# Antibody substitutions at a surface of dynein light chain

A phenylalanine projects from a loop of eukaryotic dynein light chain, the target, beside hydrophobic strands and a helix bearing charged side chains. An antibody Fv was modelled against this site and varied by successive substitutions. All structures were predicted, and every effect on binding came from a calculated interface score rather than a measurement.

Target: MLLSPNKSRKMSDRKAVIKNADMSEEMQQDAVDCATQALEKYNIEKDIAAYIKKEFDKKYNPTWHCIVGRNFGSYVTHETRHFIYFYLGQVAILLFKSG

Starting Fv: VH: QVQLQESGPGLVKPSETLSLTCTVSGGSISSGVYYWGWIRQPPGKGLEWIGSILVGYMTFYNPSLKSRVTISVDTSKNQFSLKMNSMTAADTAVYYCARASPDKSEDGALSLSIYFEYWGQGTLVTVSS VL: QSALTQPPSVSGAPGQRVAISCTGSSANISDDNDVHWYQQLPRTAPKLLIYGNDKRPSGVPDRFSGSQSGTSASLVITGLQPEDEADYFCQSFDTDTNVQVFGTGTKVTVL

Predicted complex (target, then binder):
């Protein structure tokens, strides 16, 4: 039986781990910062993904796509352009540009 | 319009590796945001998702099969493939390749939920000595 | 555990309404986690019938409809016809296991 949840305490311990990326270090930091902001505002994975996608569309031009989940995707990235796959705590984030 | 066709051996010996290829026509495997996946069905039984590839980015595997499955793509041939090691009689099934679309939110975010829109006709793989 | 539960069979006379349930958990059926449906005619590949809980692809007759509420989904066939005799599978994504999960399947028999 777990103790009652305390989201504010757990969110302060989120650690960013970049698993794979094909984008500038500036963009990688923006992705992490943007995802951090999204996780503070939203609890639902689709809302988190939508926030990140919209911010990247504004700053880096359309069309970005974002998938948010837990521990999804085992591995194997191919040569691509403009993507990052990273964790914030247990949350997995794939952010990539098509078109 | 997109069509998929499985090819590969119909008979595999126990402990050996299955190799299947899916040839895609009527569209490019590398265009759009689509998943290309493998699903199997033992005779008279239900469907089991094996894995899917988001071409250029990431491959997703059923955890129950992950240790012995590899999905790969050859964009020059417009094909994607399944390798499954250490085959046993329990792996006897019809194997389907399919193209899936991600479920989308109203805000344009992609979901890990996918739906399989186009299917190949399936190929029976029997594991027997 | 990661299965979506369906009745093994349902039956109806031509013209009748039948419903097929798909029961899951909050990890695989929810307001934020959609259900898709497939029809499999004898000796053929599955065919997408409903996606996103209630959307029909082009070419699927409007007598097929889907819905989702809580941790359950339903496929309804109205005006049942002989060609509807097939196996029907629901499918969703399980957020706990990261599996695309298919239901146990329902055989529809037209009497």
């Amino acid at each position: 039986m777990l103790l009652s949840p305390n989201k504010s305490r757990k969110m302060s311990d989120r650690k960013a781990v970049i698993k794979n990326a094909d984008m500038s270090e500036e963009m990688q930091q923006d992705a992490v910062d943007c995802a951090t902001q999204a996780l503070e505002k939203y609890n639902i994975e689709k809302d988190i993904a939508a926030y990140i996608k919209k911010e990247f569309d504004k700053k880096y031009n359309p069309t970005w796509h974002c998938i948010v989940g837990r521990n999804f995707g085992s591995y194997v990235t191919h040569e691509t352009r403009h993507f990052i796959y990273f964790y914030l705590g247990q949350v997995a984030i794939l952010l990539f540009k098509s078109g | 319009q997109v069509q998929l066709q499985e090819s590969g051996p119909g008979l595999v010996k126990p402990s050996e590796t299955l190799s299947l290829t899916c040839t895609v026509s009527g569209g490019s495997i590398s265009s759009g945001v689509y998943y290309w996946g493998w699903i199997r069905q033992p005779p008279g039984k239900g469907l089991e998702w094996i894995g899917s590839i988001l071409v250029g980015y990431m491959t997703f595997y059923n955890p129950s099969l992950k240790s012995r499955v590899t999905i790969s793509v050859d964009t020059s041939k417009n094909q994607f493939s399944l390798k499954m090691n250490s085959m046993t009689a329990a792996d006897t099934a019809v194997y389907y390749c399919a193209r899936a679309s991600p479920d989308k939110s109203e805000d344009g975010a992609l979901s890990l939920s996918i739906y399989f829109e186009y299917w190949g006709q399936g190929t029976l793989v029997t594991v027997s000595s | 555990q990661s299965a979506l539960t369906q009745p093994p069979s349902v039956s109806g006379a031509p013209g009748q309404r039948v419903a097929i349930s798909c029961t899951g958990s909050s990890a695989n059926i929810s307001d934020d986690n959609d259900v898709h449906w497939y029809q499999q005619l004898p000796r053929t590949a599955p065919k997408l019938l409903i996606y996103g809980n209630d959307k029909r692809p082009s070419g699927v007759p409007d007598r097929f409809s889907g819905s989702q509420s809580g941790t359950s989904a339903s496929l309804v066939i109205t005006g049942l016809q002989p060609e509807d005799e097939a196996d029907y599978f629901c499918q969703s994504f399980d957020t706990d296991t990261n599996v695309q999960v298919f239901g146990t399947g329902t055989k529809v028999t037209v009497l």

Numbering is sequential within each chain. Antibody residues are marked heavy-chain or light-chain, and all others belong to the target.

## The third CDRs and the helix

The first mutant combined heavy-chain S111→T and light-chain T95→R, both in third CDRs, where neither original residue held a steady target contact. It was predicted to improve binding and became the current lead. The arginine formed a salt bridge with E45 and a backbone hydrogen bond with R70, despite approaching that residue's positive charge, while the threonine grazed K46 and I67. The new charge pair plausibly helped, although the substitutions were not tested separately.

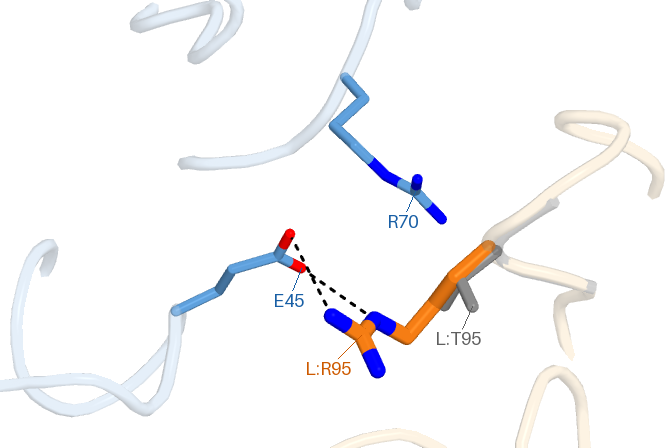
Light-chain T95→R beside target E45 and R70, with the old side chain gray, the new one orange and target residues blue. The close-ups each come from a single predicted structure, whose polar contacts are dashed; a bond that most other predictions lack is treated as absent in the text.

Heavy-chain Y35→W, in CDR-H1, was paired with heavy-chain A109→G. The tyrosine had brushed I67, and the alanine had rested against helix residues A49 and A50. This mutant came out ahead in the prediction, and both substitutions were carried forward. The tryptophan made no steady contact, and the glycine lay lightly against K46, A49, A50 and C66. In CDR-H2, heavy-chain Y57 and M58 both gained L94, though the tyrosine lost F83 and K97. Removing a methyl group may have let CDR-H3 settle beside the helix, allowing adjustments elsewhere.

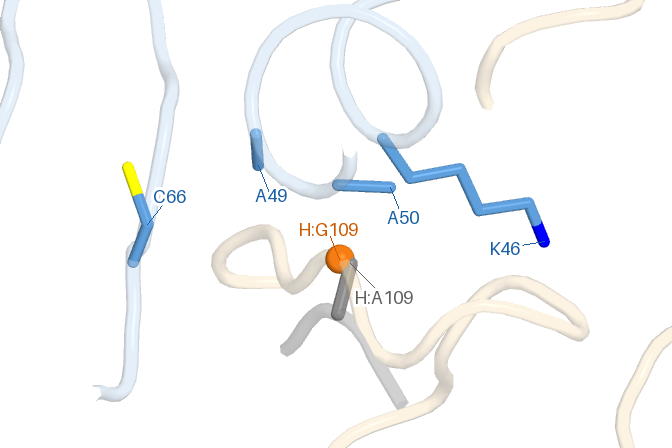
Heavy-chain A109→G with target K46, A49, A50 and C66.

## CDR-H2 and the flanking loops

Heavy-chain S30→T altered a CDR-H1 residue without steady contacts, while heavy-chain M58→I replaced a methionine lying against F72, V76 and L94. The pair was inferior to the current lead by the score. Isoleucine kept F72 and met Y75 but missed V76 and L94, and heavy-chain framework residue K66 lost its hydrogen bond to Y75. The shorter, branched side chain may have fitted poorly among its existing neighbours.

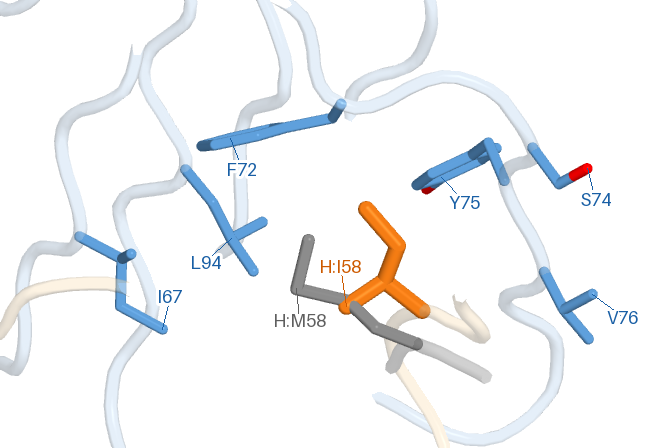
Heavy-chain M58→I among target F72, Y75, V76 and L94.

Heavy-chain G56→L, heavy-chain S105→W and light-chain R95→Q were introduced together. The original residues had provided, respectively, a backbone hydrogen bond with T77, contact with K46 and the E45 salt bridge. The modelled interaction became much weaker, and the Fv could not be placed reliably. Added bulk at two small residues or loss of the charge could each have been responsible.

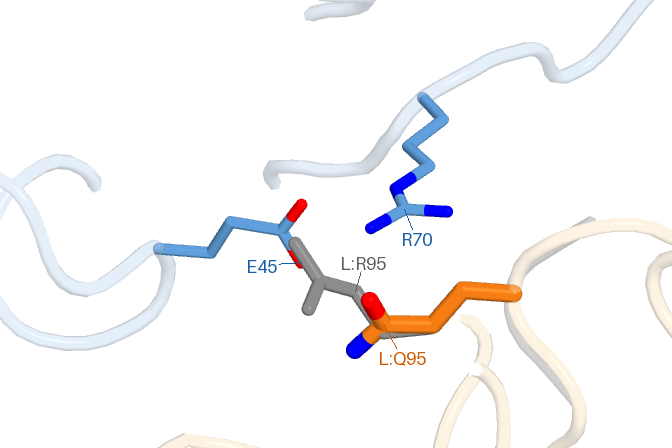
Light-chain R95→Q, laid onto the earlier pose, with target E45 and R70.

Heavy-chain W35→F, at a position with no steady contact, accompanied heavy-chain M58→I, at the residue touching F72, V76 and L94. The mutant came out behind in the prediction. Phenylalanine just reached I67, while isoleucine left all three methionine partners for G73 and Y85, suggesting a shift of CDR-H2 across the hydrophobic surface.

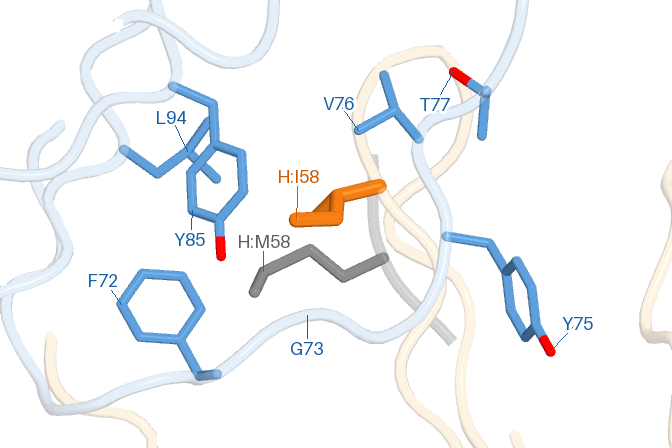
Heavy-chain M58→I with target F72, G73, V76, Y85 and L94.

The same heavy-chain M58→I was next combined with heavy-chain E117→Q, at a CDR-H3 position that did not engage the target. Binding was predicted to be impaired. The glutamine also made no steady contact, and isoleucine retained F72 and V76 but not L94. Loss of L94 was common to these isoleucine mutants and may have contributed to their results.

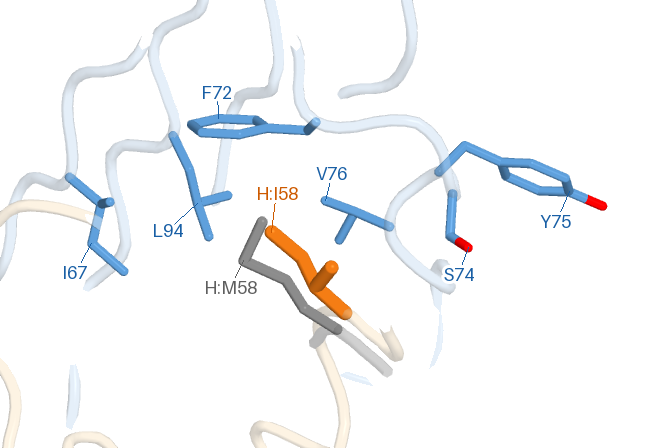
Heavy-chain M58→I beside target F72, V76 and L94.

## The strand face and the adjoining helix

Heavy-chain V33→Q replaced a CDR-H1 valine lying against H65 and F96, and heavy-chain S105→W replaced the serine beside K46. This mutant was far inferior by the score and yielded no dependable pose. A polar amide may suit that aromatic surface poorly, but the tryptophan, shared with an earlier mutant that also lacked a pose, was an equally plausible cause.

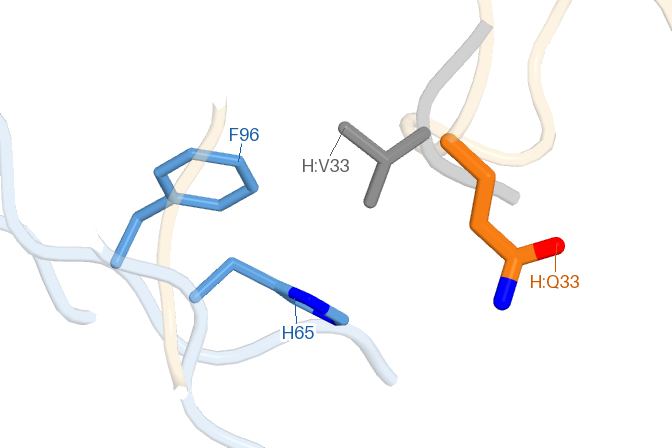
Heavy-chain V33→Q, superimposed on the earlier pose, with target H65 and F96.

Another mutant carried heavy-chain G109→F, heavy-chain T111→N and light-chain R95→E. In the current lead, the glycine skimmed the helix and C66, the threonine lay against E45 and K46, and the arginine paired with E45. The prediction put it far behind, with its placement uncertain. A phenyl ring probably had little room between helix and strand, and glutamate would be expected to repel E45.

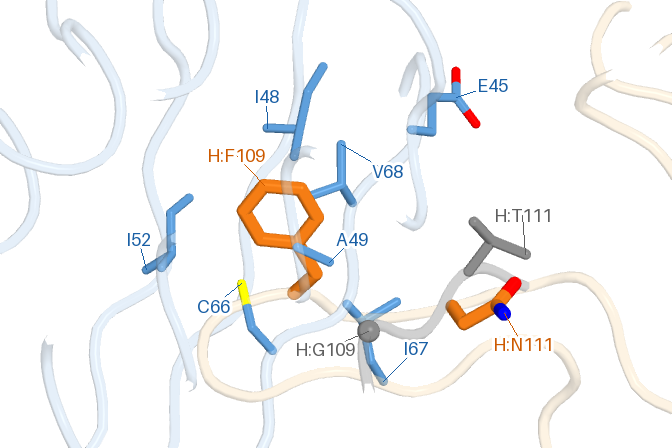
Heavy-chain G109→F and T111→N, laid onto the earlier pose, near target E45, A49, C66 and I67.

## The target's long loop and charged rim

Heavy-chain T59→L was tested with light-chain S30→D and light-chain N98→T. The threonine had shared a backbone hydrogen bond with Y75, the serine had no steady partner, and the asparagine had bonded to the N71 backbone. The modelled interaction weakened. Leucine touched V76, the new threonine touched N71 without a hydrogen bond, and aspartate remained unengaged. Heavy-chain G56 switched from T77 to H78, and heavy-chain Y57 lost its backbone pairing with T77. The new contacts apparently did not offset the lost hydrogen bonds.

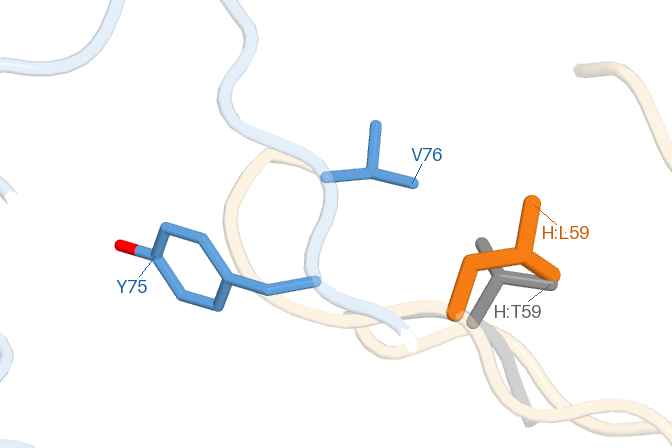
Heavy-chain T59→L beside target Y75 and V76.

Two reversions, heavy-chain G109→A beside the helix and light-chain R95→T, were joined by light-chain D34→S in CDR-L1. The arginine and aspartate had formed salt bridges with E45 and K46, respectively. The combination was predicted to impair binding severely. Alanine again rested against A49 and A50, but serine found no steady partner and threonine only brushed R70. Losing both charge pairs was a likely cause, with the alanine's share unresolved.

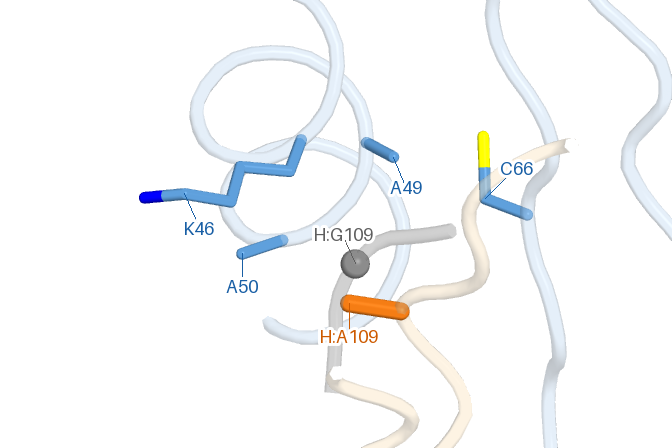
Heavy-chain G109→A with target K46, A49, A50 and C66.

Heavy-chain Y57→L was combined with heavy-chain M58→I. The tyrosine had contacted R81, L94 and F96 and made backbone hydrogen bonds with T77, while the methionine had touched F72, V76 and L94. By the score, the mutant was inferior. Leucine met F83, L94 and F96 without the T77 bonds, and isoleucine met F72 and Y75. Heavy-chain L110 also lost its backbone bond to V68, so the disturbance appeared to extend into CDR-H3.

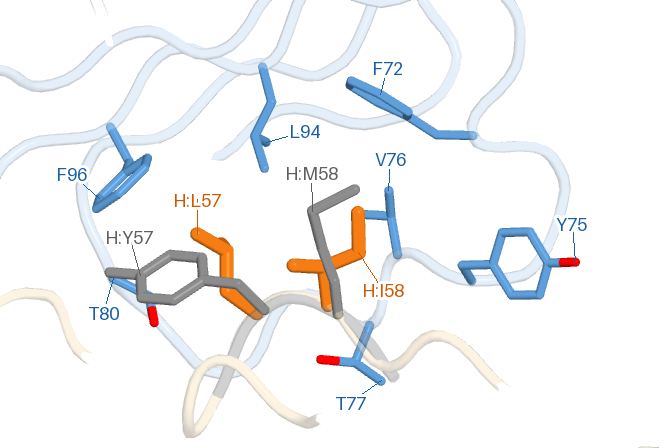
Heavy-chain Y57→L and M58→I among target F72, Y75, T77, L94 and F96.

Heavy-chain G56→N and G108→N replaced glycines that bonded with T77 and grazed K53, respectively, while light-chain R95→I removed the partner of E45. The modelled interaction was far weaker, and no binding mode was established. Both loops may depend on glycine's conformational freedom, but the simultaneous loss of charge prevented attribution.

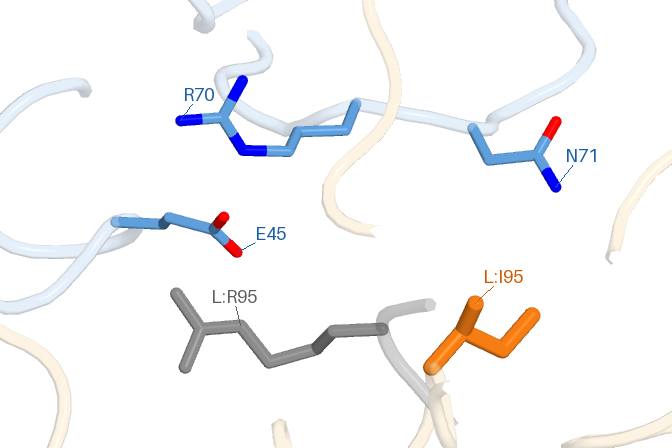
Light-chain R95→I with target E45, R70 and N71.

## CDR-H2 and CDR-L3 on either side of the site

Heavy-chain Y57→W enlarged the ring contacting R81, L94 and F96, and light-chain R95→K retained a positive charge opposite E45. The mutant fell far behind in the prediction and had no trustworthy pose. The indole may have been too large, or lysine may not have reproduced arginine's reach and hydrogen-bonding geometry.

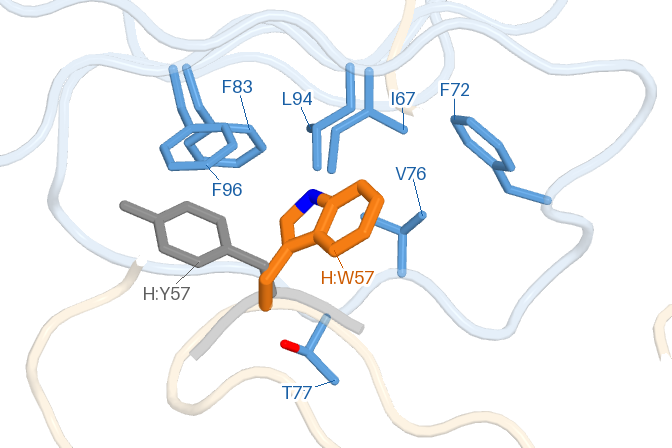
Heavy-chain Y57→W, placed on the earlier pose, near target T77, F83, L94 and F96.

Heavy-chain Y57→K, at the same ring, was paired with light-chain D96→N, at an aspartate salt-bridged to R70. A large impairment of binding was predicted, with the complex poorly defined. Lysine would bring a charge to a hydrophobic patch near R81, while asparagine would give up the charge pair with R70. Either could have mattered.

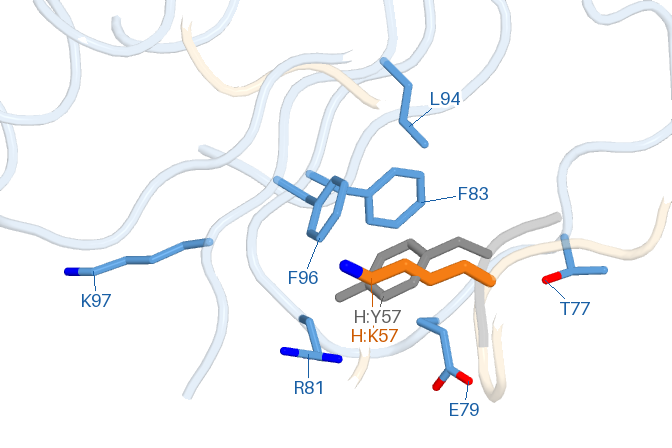
Heavy-chain Y57→K, laid onto the earlier pose, near target R81, F83, L94 and F96.

Heavy-chain G108→A added a methyl group beside K53, and light-chain D96→E lengthened the acidic partner of R70. The score rated this mutant far inferior, and its orientation was unresolved. No contacts were available to explain the result, although tight geometric limits at either position would fit it.

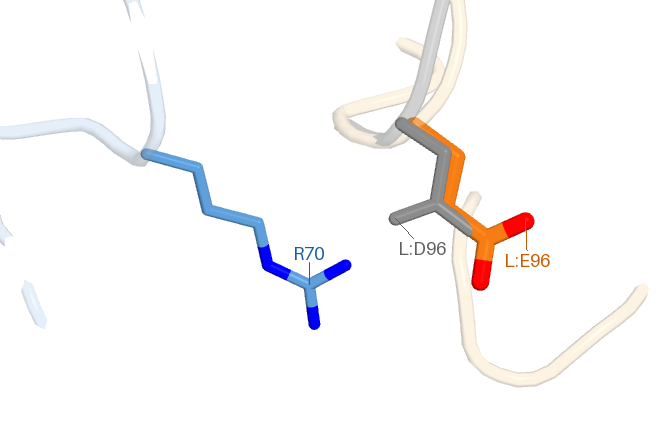
Light-chain D96→E, superimposed on the earlier pose, beside target R70.

Heavy-chain M58→I, T59→L and F60→L changed three consecutive CDR-H2 residues. The methionine had touched F72, V76 and L94, the threonine had paired with the Y75 backbone, and the phenylalanine had contacted F72 and Y75. The modelled interaction grew stronger, and this mutant became the current lead. Heavy-chain I58 contacted I67, F72 and L94, heavy-chain L59 lay against Y75, and heavy-chain L60 only grazed F72. Heavy-chain I53 also reached Y75, and hydrogen bonds from heavy-chain G56 and Y57 moved off T77 to S74, Y75 and T80.

The first two substitutions had previously appeared only in inferior mutants. Here the isoleucine kept L94, which suggested that the segment repacked as a unit, perhaps with room freed by the smaller heavy-chain residue 60. No substitution could be credited alone.

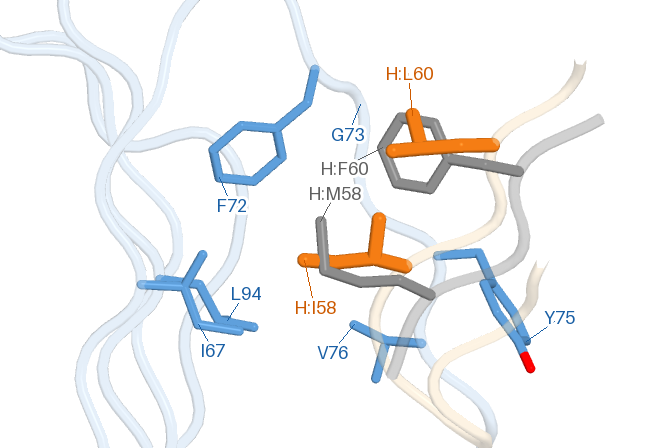
Heavy-chain M58→I and F60→L among target I67, F72, Y75 and L94.

## The interface as a whole

This last mutant was the best overall, far superior to the starting Fv by the score, with a confidently predicted interface. It carried heavy-chain Y35→W, M58→I, T59→L, F60→L, A109→G and S111→T, together with light-chain T95→R.

Final Fv: VH: QVQLQESGPGLVKPSETLSLTCTVSGGSISSGVYWWGWIRQPPGKGLEWIGSILVGYILLYNPSLKSRVTISVDTSKNQFSLKMNSMTAADTAVYYCARASPDKSEDGGLTLSIYFEYWGQGTLVTVSS VL: QSALTQPPSVSGAPGQRVAISCTGSSANISDDNDVHWYQQLPRTAPKLLIYGNDKRPSGVPDRFSGSQSGTSASLVITGLQPEDEADYFCQSFDRDTNVQVFGTGTKVTVL

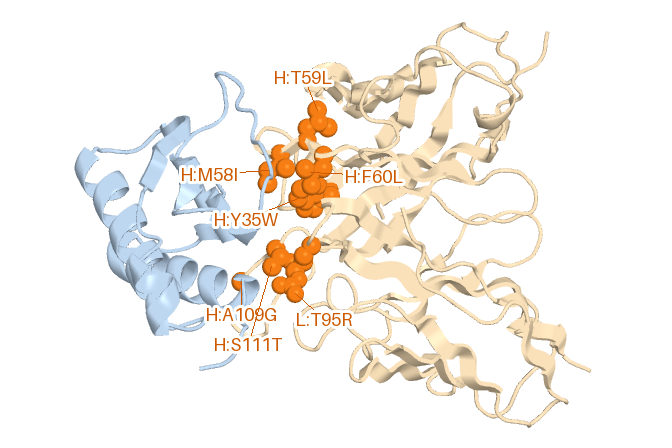
The final complex, with the target pale blue, the Fv pale orange and side chains that differ from the start shown as orange spheres.

The predictions favored hydrophobic coverage of I67, F72, Y75, L94 and F96. Valine at heavy-chain 33, tyrosine at 57 and aliphatic side chains at 58, 59, 110 and 112 supplied it, with positions 58 to 60 best treated together. Backbone hydrogen bonds joined heavy-chain L110 to C66 and V68, and heavy-chain Y57 to Y75.

At the rim, the models favored acidic residues at heavy-chain 107 and light-chain 34, opposite K54 and K46. Every mutant that replaced light-chain R95 or D96 fared much worse in the prediction, which supported retaining both. However, neither was changed alone, and neither kept its salt bridge in the final model.

The predictions also favored small residues at heavy-chain 56, 105, 108 and 109. On the evidence of these combined substitutions, the changes to avoid were added bulk at those positions, polar or charged side chains over the hydrophobic strands, and removal of charge pairs along the rim.